Engineer: The target is a DUF3892 domain-containing protein from Alkalibacterium: MLLYATKIKMYPGCTDSLRCQDIESICLEGSNNKTYHLRETVHALLKYNPKTVAVKNEEKFFLEAATSPTGNPYVRTENHSKKSDPLLSLPRL

The starting nanobody, numbered sequentially along its chain, is: QVQLVESGGGLVQPGGSLRLSCAASGFNFEDYDMNWVRQPPGKGLEWVSAILPILNSSYYADSVEGRFTIIRDNDKKMVYLQMTSLKTEDTAVYYCARVRNPYDDGSSNSNRPEGQGTQVTVSS

Computed backbone of the complex, before any changes:
Amino acid sequence: MLLYATKIKMYPGCTDSLRCQDIESICLEGSNNKTYHLRETVHALLKYNPKTVAVKNEEKFFLEAATSPTGNPYVRTENHSKKSDPLLSLPRL
Amino acid sequence: QVQLVESGGGLVQPGGSLRLSCAASGFNFEDYDMNWVRQPPGKGLEWVSAILPILNSSYYADSVEGRFTIIRDNDKKMVYLQMTSLKTEDTAVYYCARVRNPYDDGSSNSNRPEGQGTQVTVSS
């Protein structure tokens, strides 16, 4: 089953950030519901279930679990350049 | 209106076990991810585990995977954390937390504790 990331919520003070590491939670839509999940939850989901969450822009971009240099779990688009991640173009709350 | 009341903490030796409980009220419990987070002495909040509302999908931080089990009971509006093989590093105040939908309540702090927490101390 494929889920789509449709919105992101940034940590306080980071509302204009261009870093995926500053995403606090992600709204996922699937067959049943449209709910927000903490980055740690989505990170763990992706570790066990790769290629199950995507951002759909003009193309489909799968998300992946990632770890910051300080060891913190976060989520980003697979094979993405540093310039701009499609995940960061989603509506922000 | 929203209440999350944690209990079941205590003093235990390394290798021991505890079961934490969280009683929830004031919201549609069945619709939310429920989480355990912890605050070790002198440190910030650390995510421990989540249980999603459907099909008992549960996830764990690497540091606790294989030792802790999160359980939800929608009928009783309870979340539990069964902890085994406890280590001194597990010493913390444990909180249950719901992931707020920012659209519904406007809060910017989705993972902030709403209860008093329960102290777990692992020490010889």

Analyst: All structures and outcomes here are predicted rather than measured, so real binding may differ.

Engineer: The first variant changes binder leucine 52 to methionine and valine 99 to leucine. Leu52 rests on target His37, and Val99 on target Tyr36, His37 and Leu38. How does the pair change affinity?

Analyst: It probably lowers it sharply, so the baseline stays. No reliable binding arrangement emerges. The new side chains may fit poorly around His37, but neither edit can be singled out.

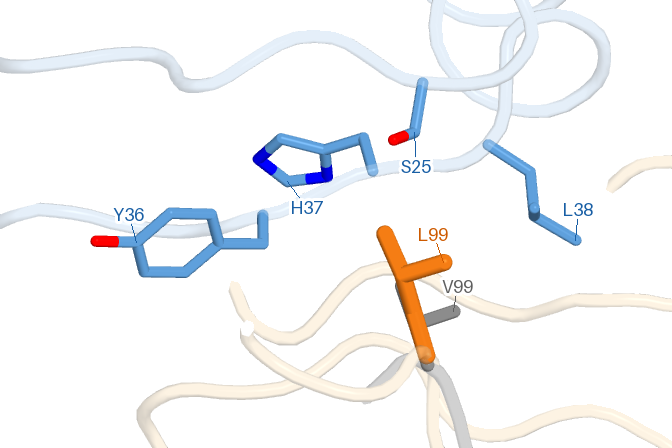
Valine 99 to leucine, with the old side chain gray, the new one orange, and target Ser25, Tyr36, His37 and Leu38 blue. In every panel, a dashed line is a polar contact in that particular model; the text follows the consensus of the predictions, so the two can differ.

Engineer: Binder Asn111 lies against target Leu38. Assess whether asparagine 111 to aspartate is likely to gain or lose affinity.

Analyst: Likely neither, and the baseline stands. Asp111 only grazes target Pro12 and Glu24. The binder loses hydrogen bonds to target Lys9 and Glu24, while its Asn35 gains contact with Leu38, perhaps compensating.

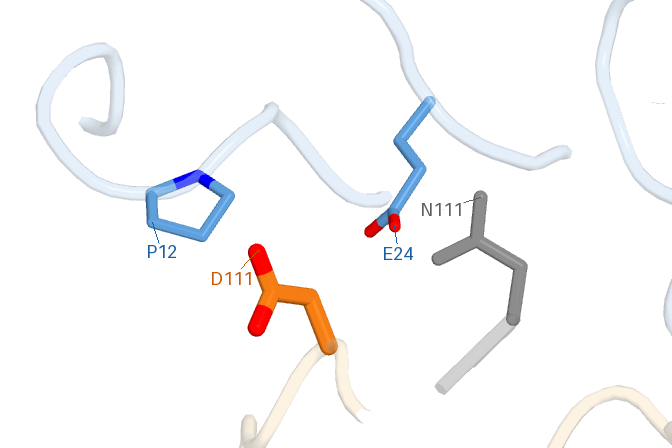
Asparagine 111 to aspartate near target Pro12 and Glu24, with the old binder laid onto the new pose.

Engineer: Binder Tyr32 has no consistent target contact. Should I expect tyrosine 32 to asparagine to leave binding intact, or change it?

Analyst: Expect a change for the better, making this the baseline. Asn32 has no steady partner either, but binder Leu52 and Leu55 now meet target Thr41 and Met1, respectively, and binder Ser110 hydrogen-bonds to target Ser25. The loops may settle differently.

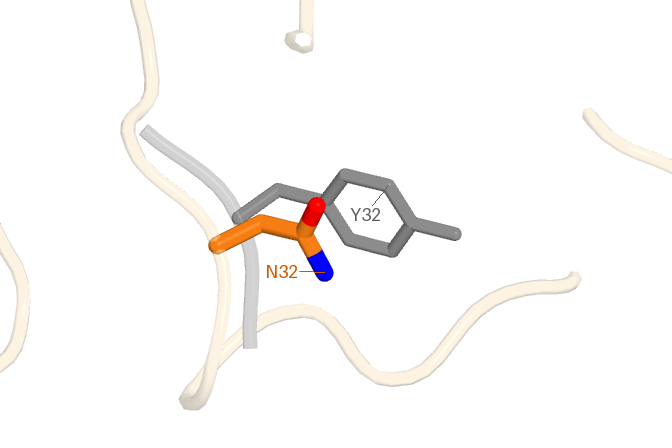
Tyrosine 32 to asparagine, with no target residue close enough to draw.

Engineer: Binder Asn35 skims target Leu38 and Thr41, while Leu52 sits against target His37 and Thr41. How do asparagine 35 to leucine and leucine 52 to glutamine change affinity?

Analyst: They probably lower it greatly, and neither is kept. The complex becomes uncertain. Polar glutamine may suit leucine's packing site poorly, though Leu35 could also be responsible.

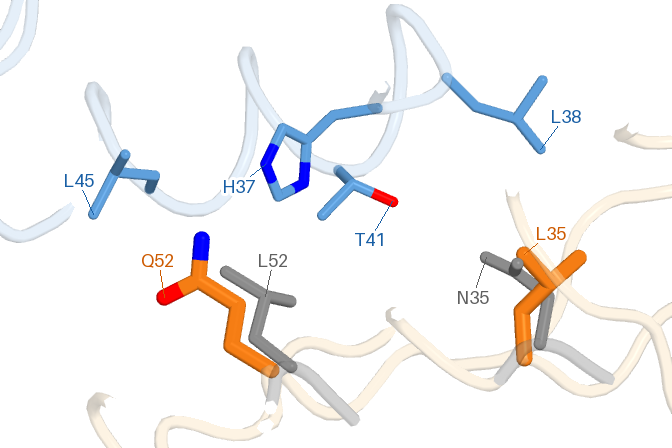
Leucine 52 to glutamine and asparagine 35 to leucine, with target His37, Leu38, Thr41 and Leu45.

Engineer: Binder Tyr103 leans on target Lys7 and Leu93. Is tyrosine 103 to aspartate likely to gain or lose affinity?

Analyst: Likely to gain, and it joins the baseline. Asp103 only brushes Leu93, so direct contacts don't explain it. A negative charge may suit the nearby target lysines.

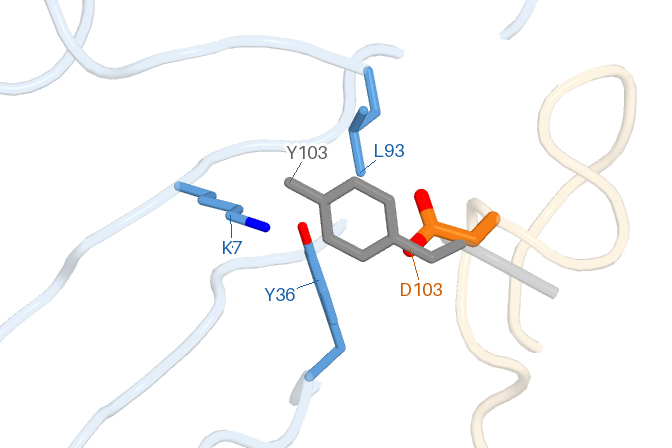
Tyrosine 103 to aspartate, with target Lys7, Tyr36 and Leu93.

Engineer: Binder Val99 touches target Tyr36 and Leu38, and binder Asn111 also meets Leu38. Should I expect valine 99 to isoleucine with asparagine 111 to arginine to change binding?

Analyst: Yes, for the worse in the prediction, so both are dropped. Ile99 keeps valine's contacts. Arg111 adds a hydrogen bond to target Tyr11 and a salt bridge with Glu40, but approaches target Arg39. Repulsion or extra bulk may outweigh those gains.

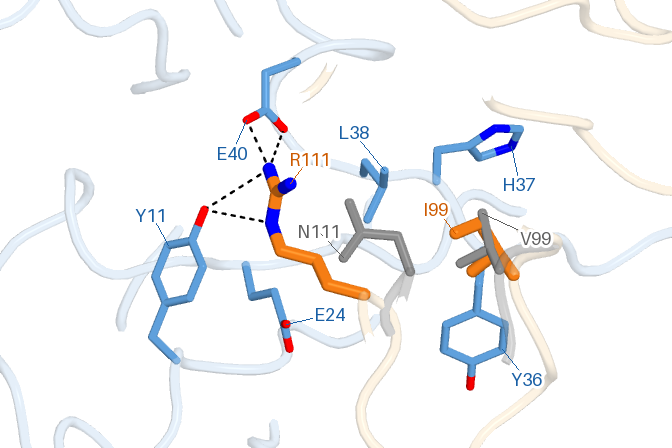
Asparagine 111 to arginine and valine 99 to isoleucine, with target Tyr11, Glu24, Tyr36, His37, Leu38 and Glu40.

Engineer: Binder Arg100 and Arg112 lack steady target contacts. How do arginine 100 to glutamine and arginine 112 to glycine change affinity?

Analyst: They probably raise it, and both carry forward. Gln100 rests against target Lys9 and hydrogen-bonds to it, while Gly112 has no regular partner. Binder Asp103 gains a salt bridge with target Lys34. Shedding positive charge plausibly eases the approach to these lysines.

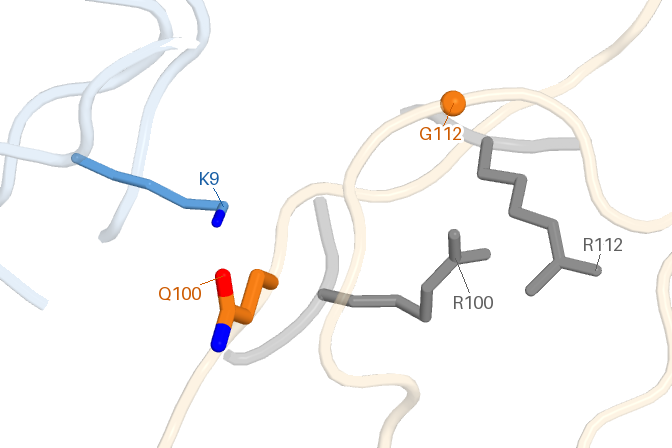
Arginine 100 to glutamine and arginine 112 to glycine, with target Lys9.

Engineer: Binder Asn111 now hydrogen-bonds to target Glu24 and Ser25 and touches Leu38. Assess whether asparagine 111 to phenylalanine is likely to gain or lose affinity.

Analyst: Likely to lose a great deal, so Asn111 stays. The ring still meets Leu38 but cannot make those hydrogen bonds, which probably accounts for the loss.

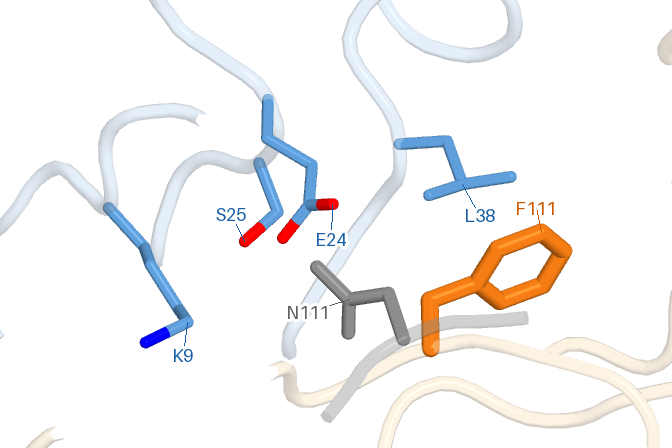
Asparagine 111 to phenylalanine, with target Lys9, Glu24, Ser25 and Leu38.

Engineer: Binder Asp103 has a salt bridge with target Lys34 and a hydrogen bond to Tyr36. Should I expect aspartate 103 to tyrosine to leave binding intact?

Analyst: No, expect it to weaken, so the baseline holds. Tyr103 loses both interactions and merely grazes target Lys7, suggesting that the carboxylate matters more than bulk.

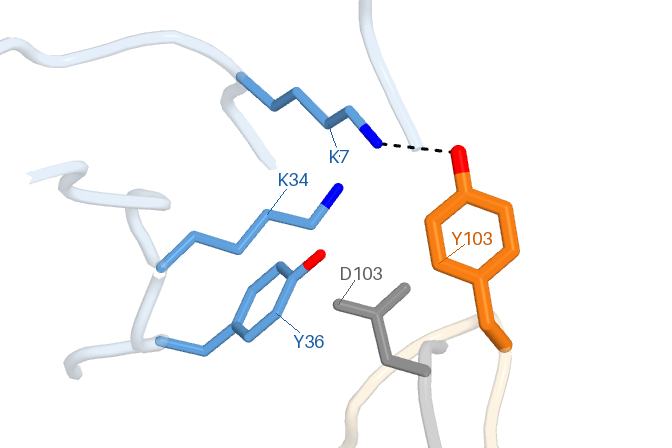
Aspartate 103 to tyrosine, with target Lys7, Lys34 and Tyr36.

Engineer: Binder Asp33 lies against target His37 and hydrogen-bonds to it. How does aspartate 33 to isoleucine change affinity?

Analyst: It probably lowers it steeply, and Asp33 stays. The binder can no longer be placed reliably. Isoleucine's side chain cannot hydrogen-bond, so an anchor to His37 is presumably lost.

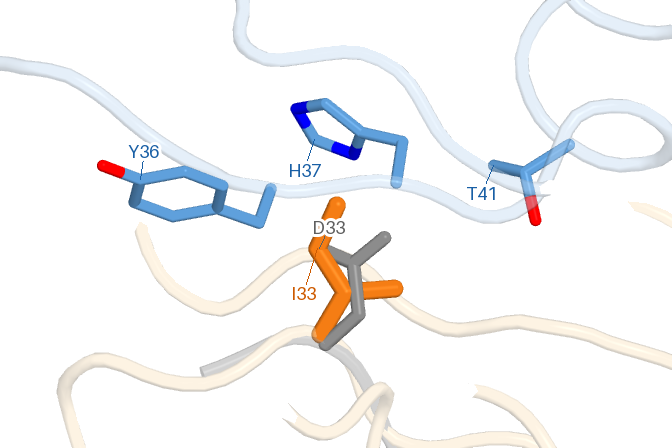
Aspartate 33 to isoleucine, laid onto the earlier design's pose, with target Tyr36, His37 and Thr41.

Engineer: Binder Asn56 has no stable target contact, and Asn109 just brushes target Lys9. Is a variant with asparagine 56 to glycine and asparagine 109 to valine likely to gain or lose affinity?

Analyst: Likely to gain, and it becomes the baseline. Gly56 finds no steady partner and Val109 still only brushes Lys9, so the contacts leave this unexplained.

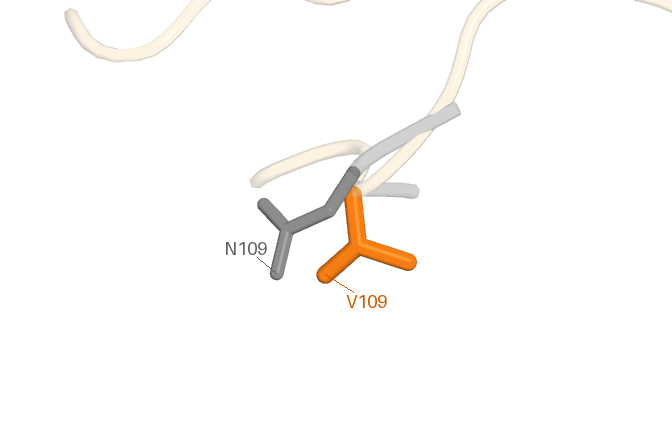
Asparagine 109 to valine, with no target residue close enough to draw.

Engineer: Binder Asp33 bonds to target His37, and Val99 covers target Tyr36 through Leu38. Should I expect aspartate 33 to serine with valine 99 to glycine to change binding?

Analyst: Expect it to get much worse, so neither is kept. No dependable complex is predicted. Shortening both side chains probably strips support from that target strand, though their shares are unknown.

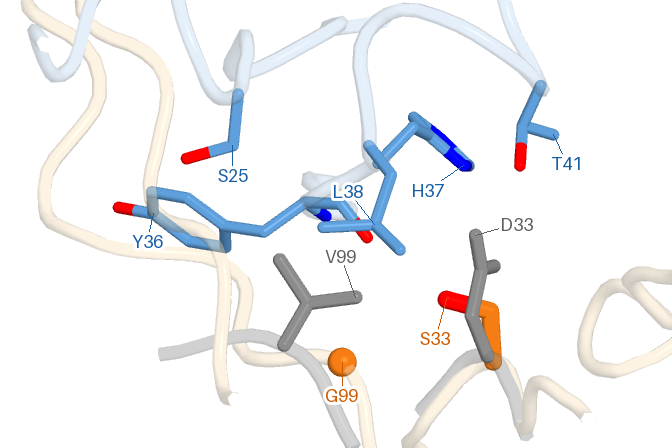
Valine 99 to glycine and aspartate 33 to serine, laid onto the earlier design's pose, with target Ser25, Tyr36, His37, Leu38 and Thr41.

Engineer: Binder Asp103 still engages target Lys34 and Tyr36. How does aspartate 103 to isoleucine change affinity?

Analyst: It probably lowers it sharply, leaving the baseline as it is. Ile103 makes no lasting contact, and binder Gln100 lets go of target Lys9. Aspartate may help position the surrounding loop.

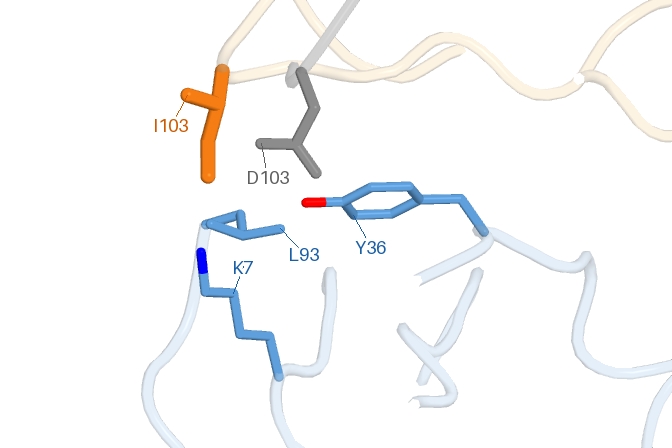
Aspartate 103 to isoleucine near target Lys7, Tyr36 and Leu93, with the old binder laid onto the new pose.

Engineer: Binder Pro102 nestles against target Tyr36 and Leu93, beside the Asp103 salt bridge. Assess proline 102 to glycine with aspartate 103 to tyrosine.

Analyst: A large affinity loss is likely, and both are dropped. Gly102 hardly reaches Tyr36, Tyr103 only skims Leu93, and the salt bridge is gone. Glycine may also loosen the loop, but its effect isn't isolated.

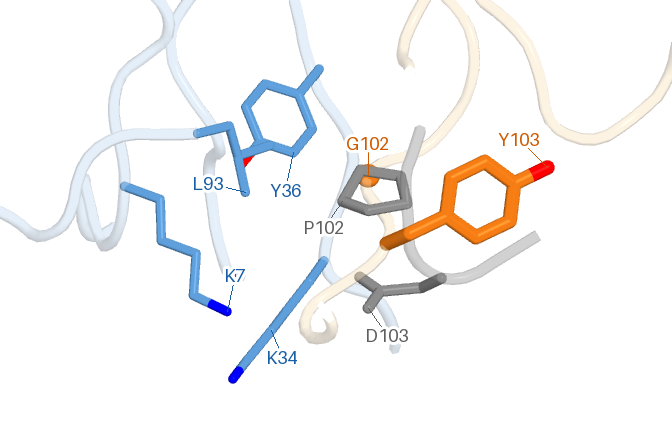
Aspartate 103 to tyrosine and proline 102 to glycine, with target Lys7, Lys34, Tyr36 and Leu93.

Engineer: On this baseline, with binder Asp103 bonded to target Lys34 and Tyr36, should I expect aspartate 103 to tyrosine alone to leave binding intact?

Analyst: No, expect a large drop this time, so Asp103 stays. Tyr103 has no consistent contact, and binder Gln100 loses target Lys9. A new backbone hydrogen bond from binder Val109 to Lys9 apparently cannot compensate.

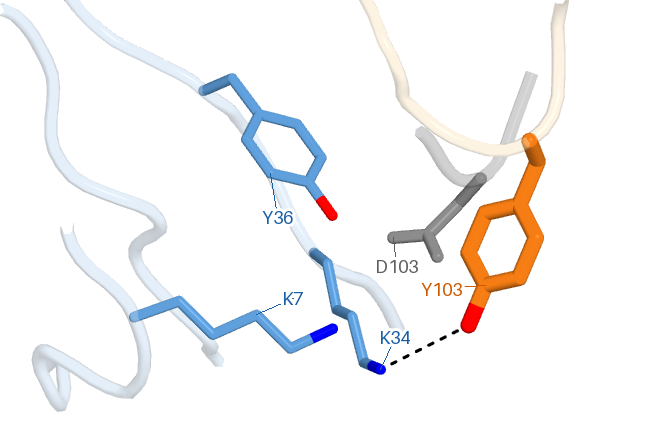
Aspartate 103 to tyrosine, with target Lys7, Lys34 and Tyr36.

Engineer: Binder Asp103 bonds to target Lys34 and Tyr36, and Asn111 to target Glu24 and Ser25. How do aspartate 103 to tyrosine and asparagine 111 to phenylalanine together change affinity?

Analyst: They probably lower it greatly, and the baseline stands. Tyr103 lies against Lys34 and Tyr36, and Phe111 against target Leu38, but the polar bonds at both positions vanish. Packing seems a poor substitute.

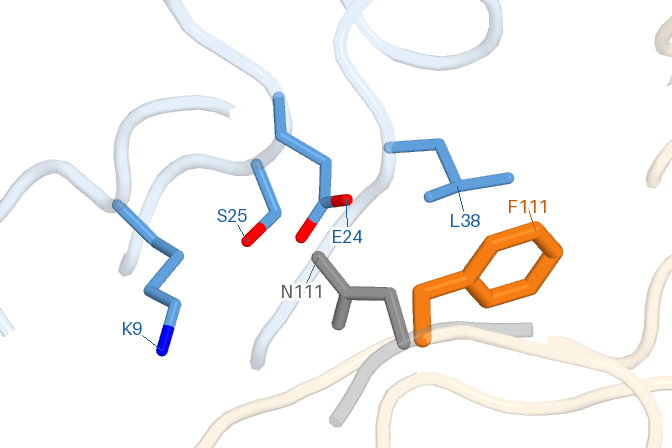
Asparagine 111 to phenylalanine, with target Lys9, Glu24, Ser25 and Leu38.

Engineer: Binder Ile54 grazes target Asn33, and Gln100 hydrogen-bonds to target Lys9. Is isoleucine 54 to leucine with glutamine 100 to arginine likely to gain or lose affinity?

Analyst: Likely to lose, so neither carries forward. Leu54 has no steady contact, and Arg100 gives up Lys9, only brushing target Tyr36. Arginine cannot accept lysine's hydrogen bond and shares its charge, a plausible cause, though Leu54 may contribute.

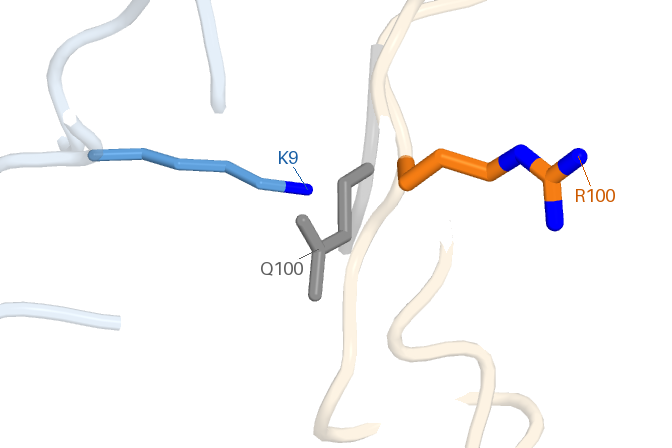
Glutamine 100 to arginine, with target Lys9.

Engineer: Binder Val99 spans target Tyr36 through Leu38, and Asp103 holds target Lys34 and Tyr36. Should I expect valine 99 to isoleucine with aspartate 103 to asparagine to change binding?

Analyst: Yes, it is predicted to be far weaker, and both are dropped. Ile99 keeps the same partners, but Asn103 loses its own, and binder Gln100 releases target Lys9. Asparagine resembles aspartate without the charge, which points to the salt bridge, although Ile99 cannot be cleared.

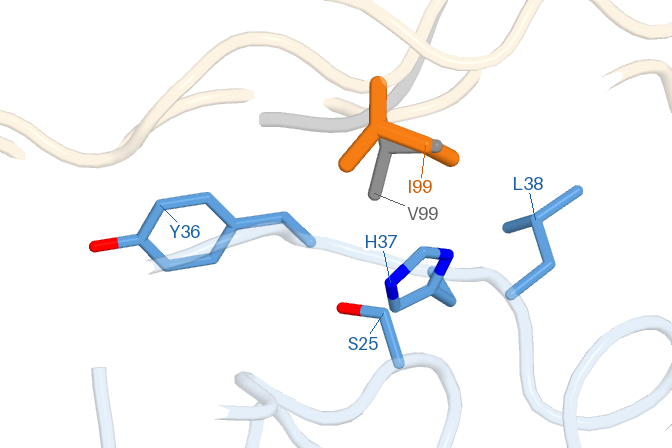
Valine 99 to isoleucine, with target Ser25, Tyr36, His37 and Leu38.

Engineer: Which design is best overall?

Analyst: The current baseline, predicted to bind far better than the start, with a confidently modelled interface. It carries tyrosine 32 to asparagine, asparagine 56 to glycine, arginine 100 to glutamine, tyrosine 103 to aspartate, asparagine 109 to valine and arginine 112 to glycine.

Its sequence is: QVQLVESGGGLVQPGGSLRLSCAASGFNFEDNDMNWVRQPPGKGLEWVSAILPILGSSYYADSVEGRFTIIRDNDKKMVYLQMTSLKTEDTAVYYCARVQNPDDDGSSVSNGPEGQGTQVTVSS

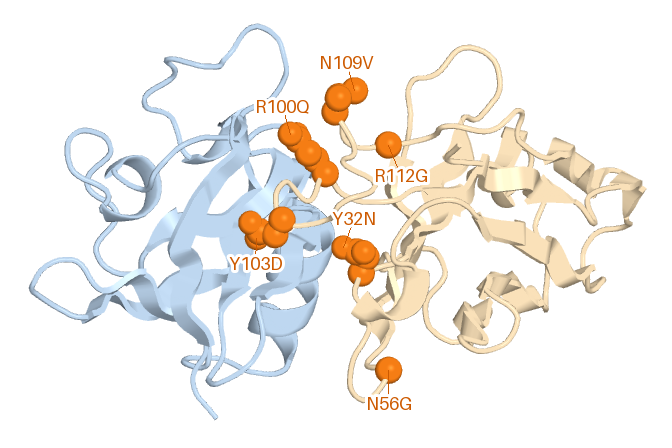
The final complex, with the target pale blue, the binder pale orange and side chains that differ from the start as orange spheres.

Engineer: What does this target want from a binder?

Analyst: The predictions favor a close fit along target Tyr36, His37 and Leu38, with compact nonpolar side chains at binder Leu52, Val99 and Pro102, and a hydrogen bond from binder Asp33 to His37.

Around that, they favor matched polar groups on the binder: negative Asp103 for target Lys34 and Tyr36, neutral Gln100 for target Lys9, and the small amide of Asn111 for target Glu24 and Ser25. Binder Trp47, Ala50 and Tyr59 cover the target's helix, while Asp62 and Glu65 bond to target Lys47 and Tyr48, though no variant tests these five.

The predictions disfavor removing the charge at binder position 103, putting bulky residues at 111, or making 33 hydrophobic. Paired edits also caution, less certainly, against arginine at 100 and against replacing Leu52 or Val99.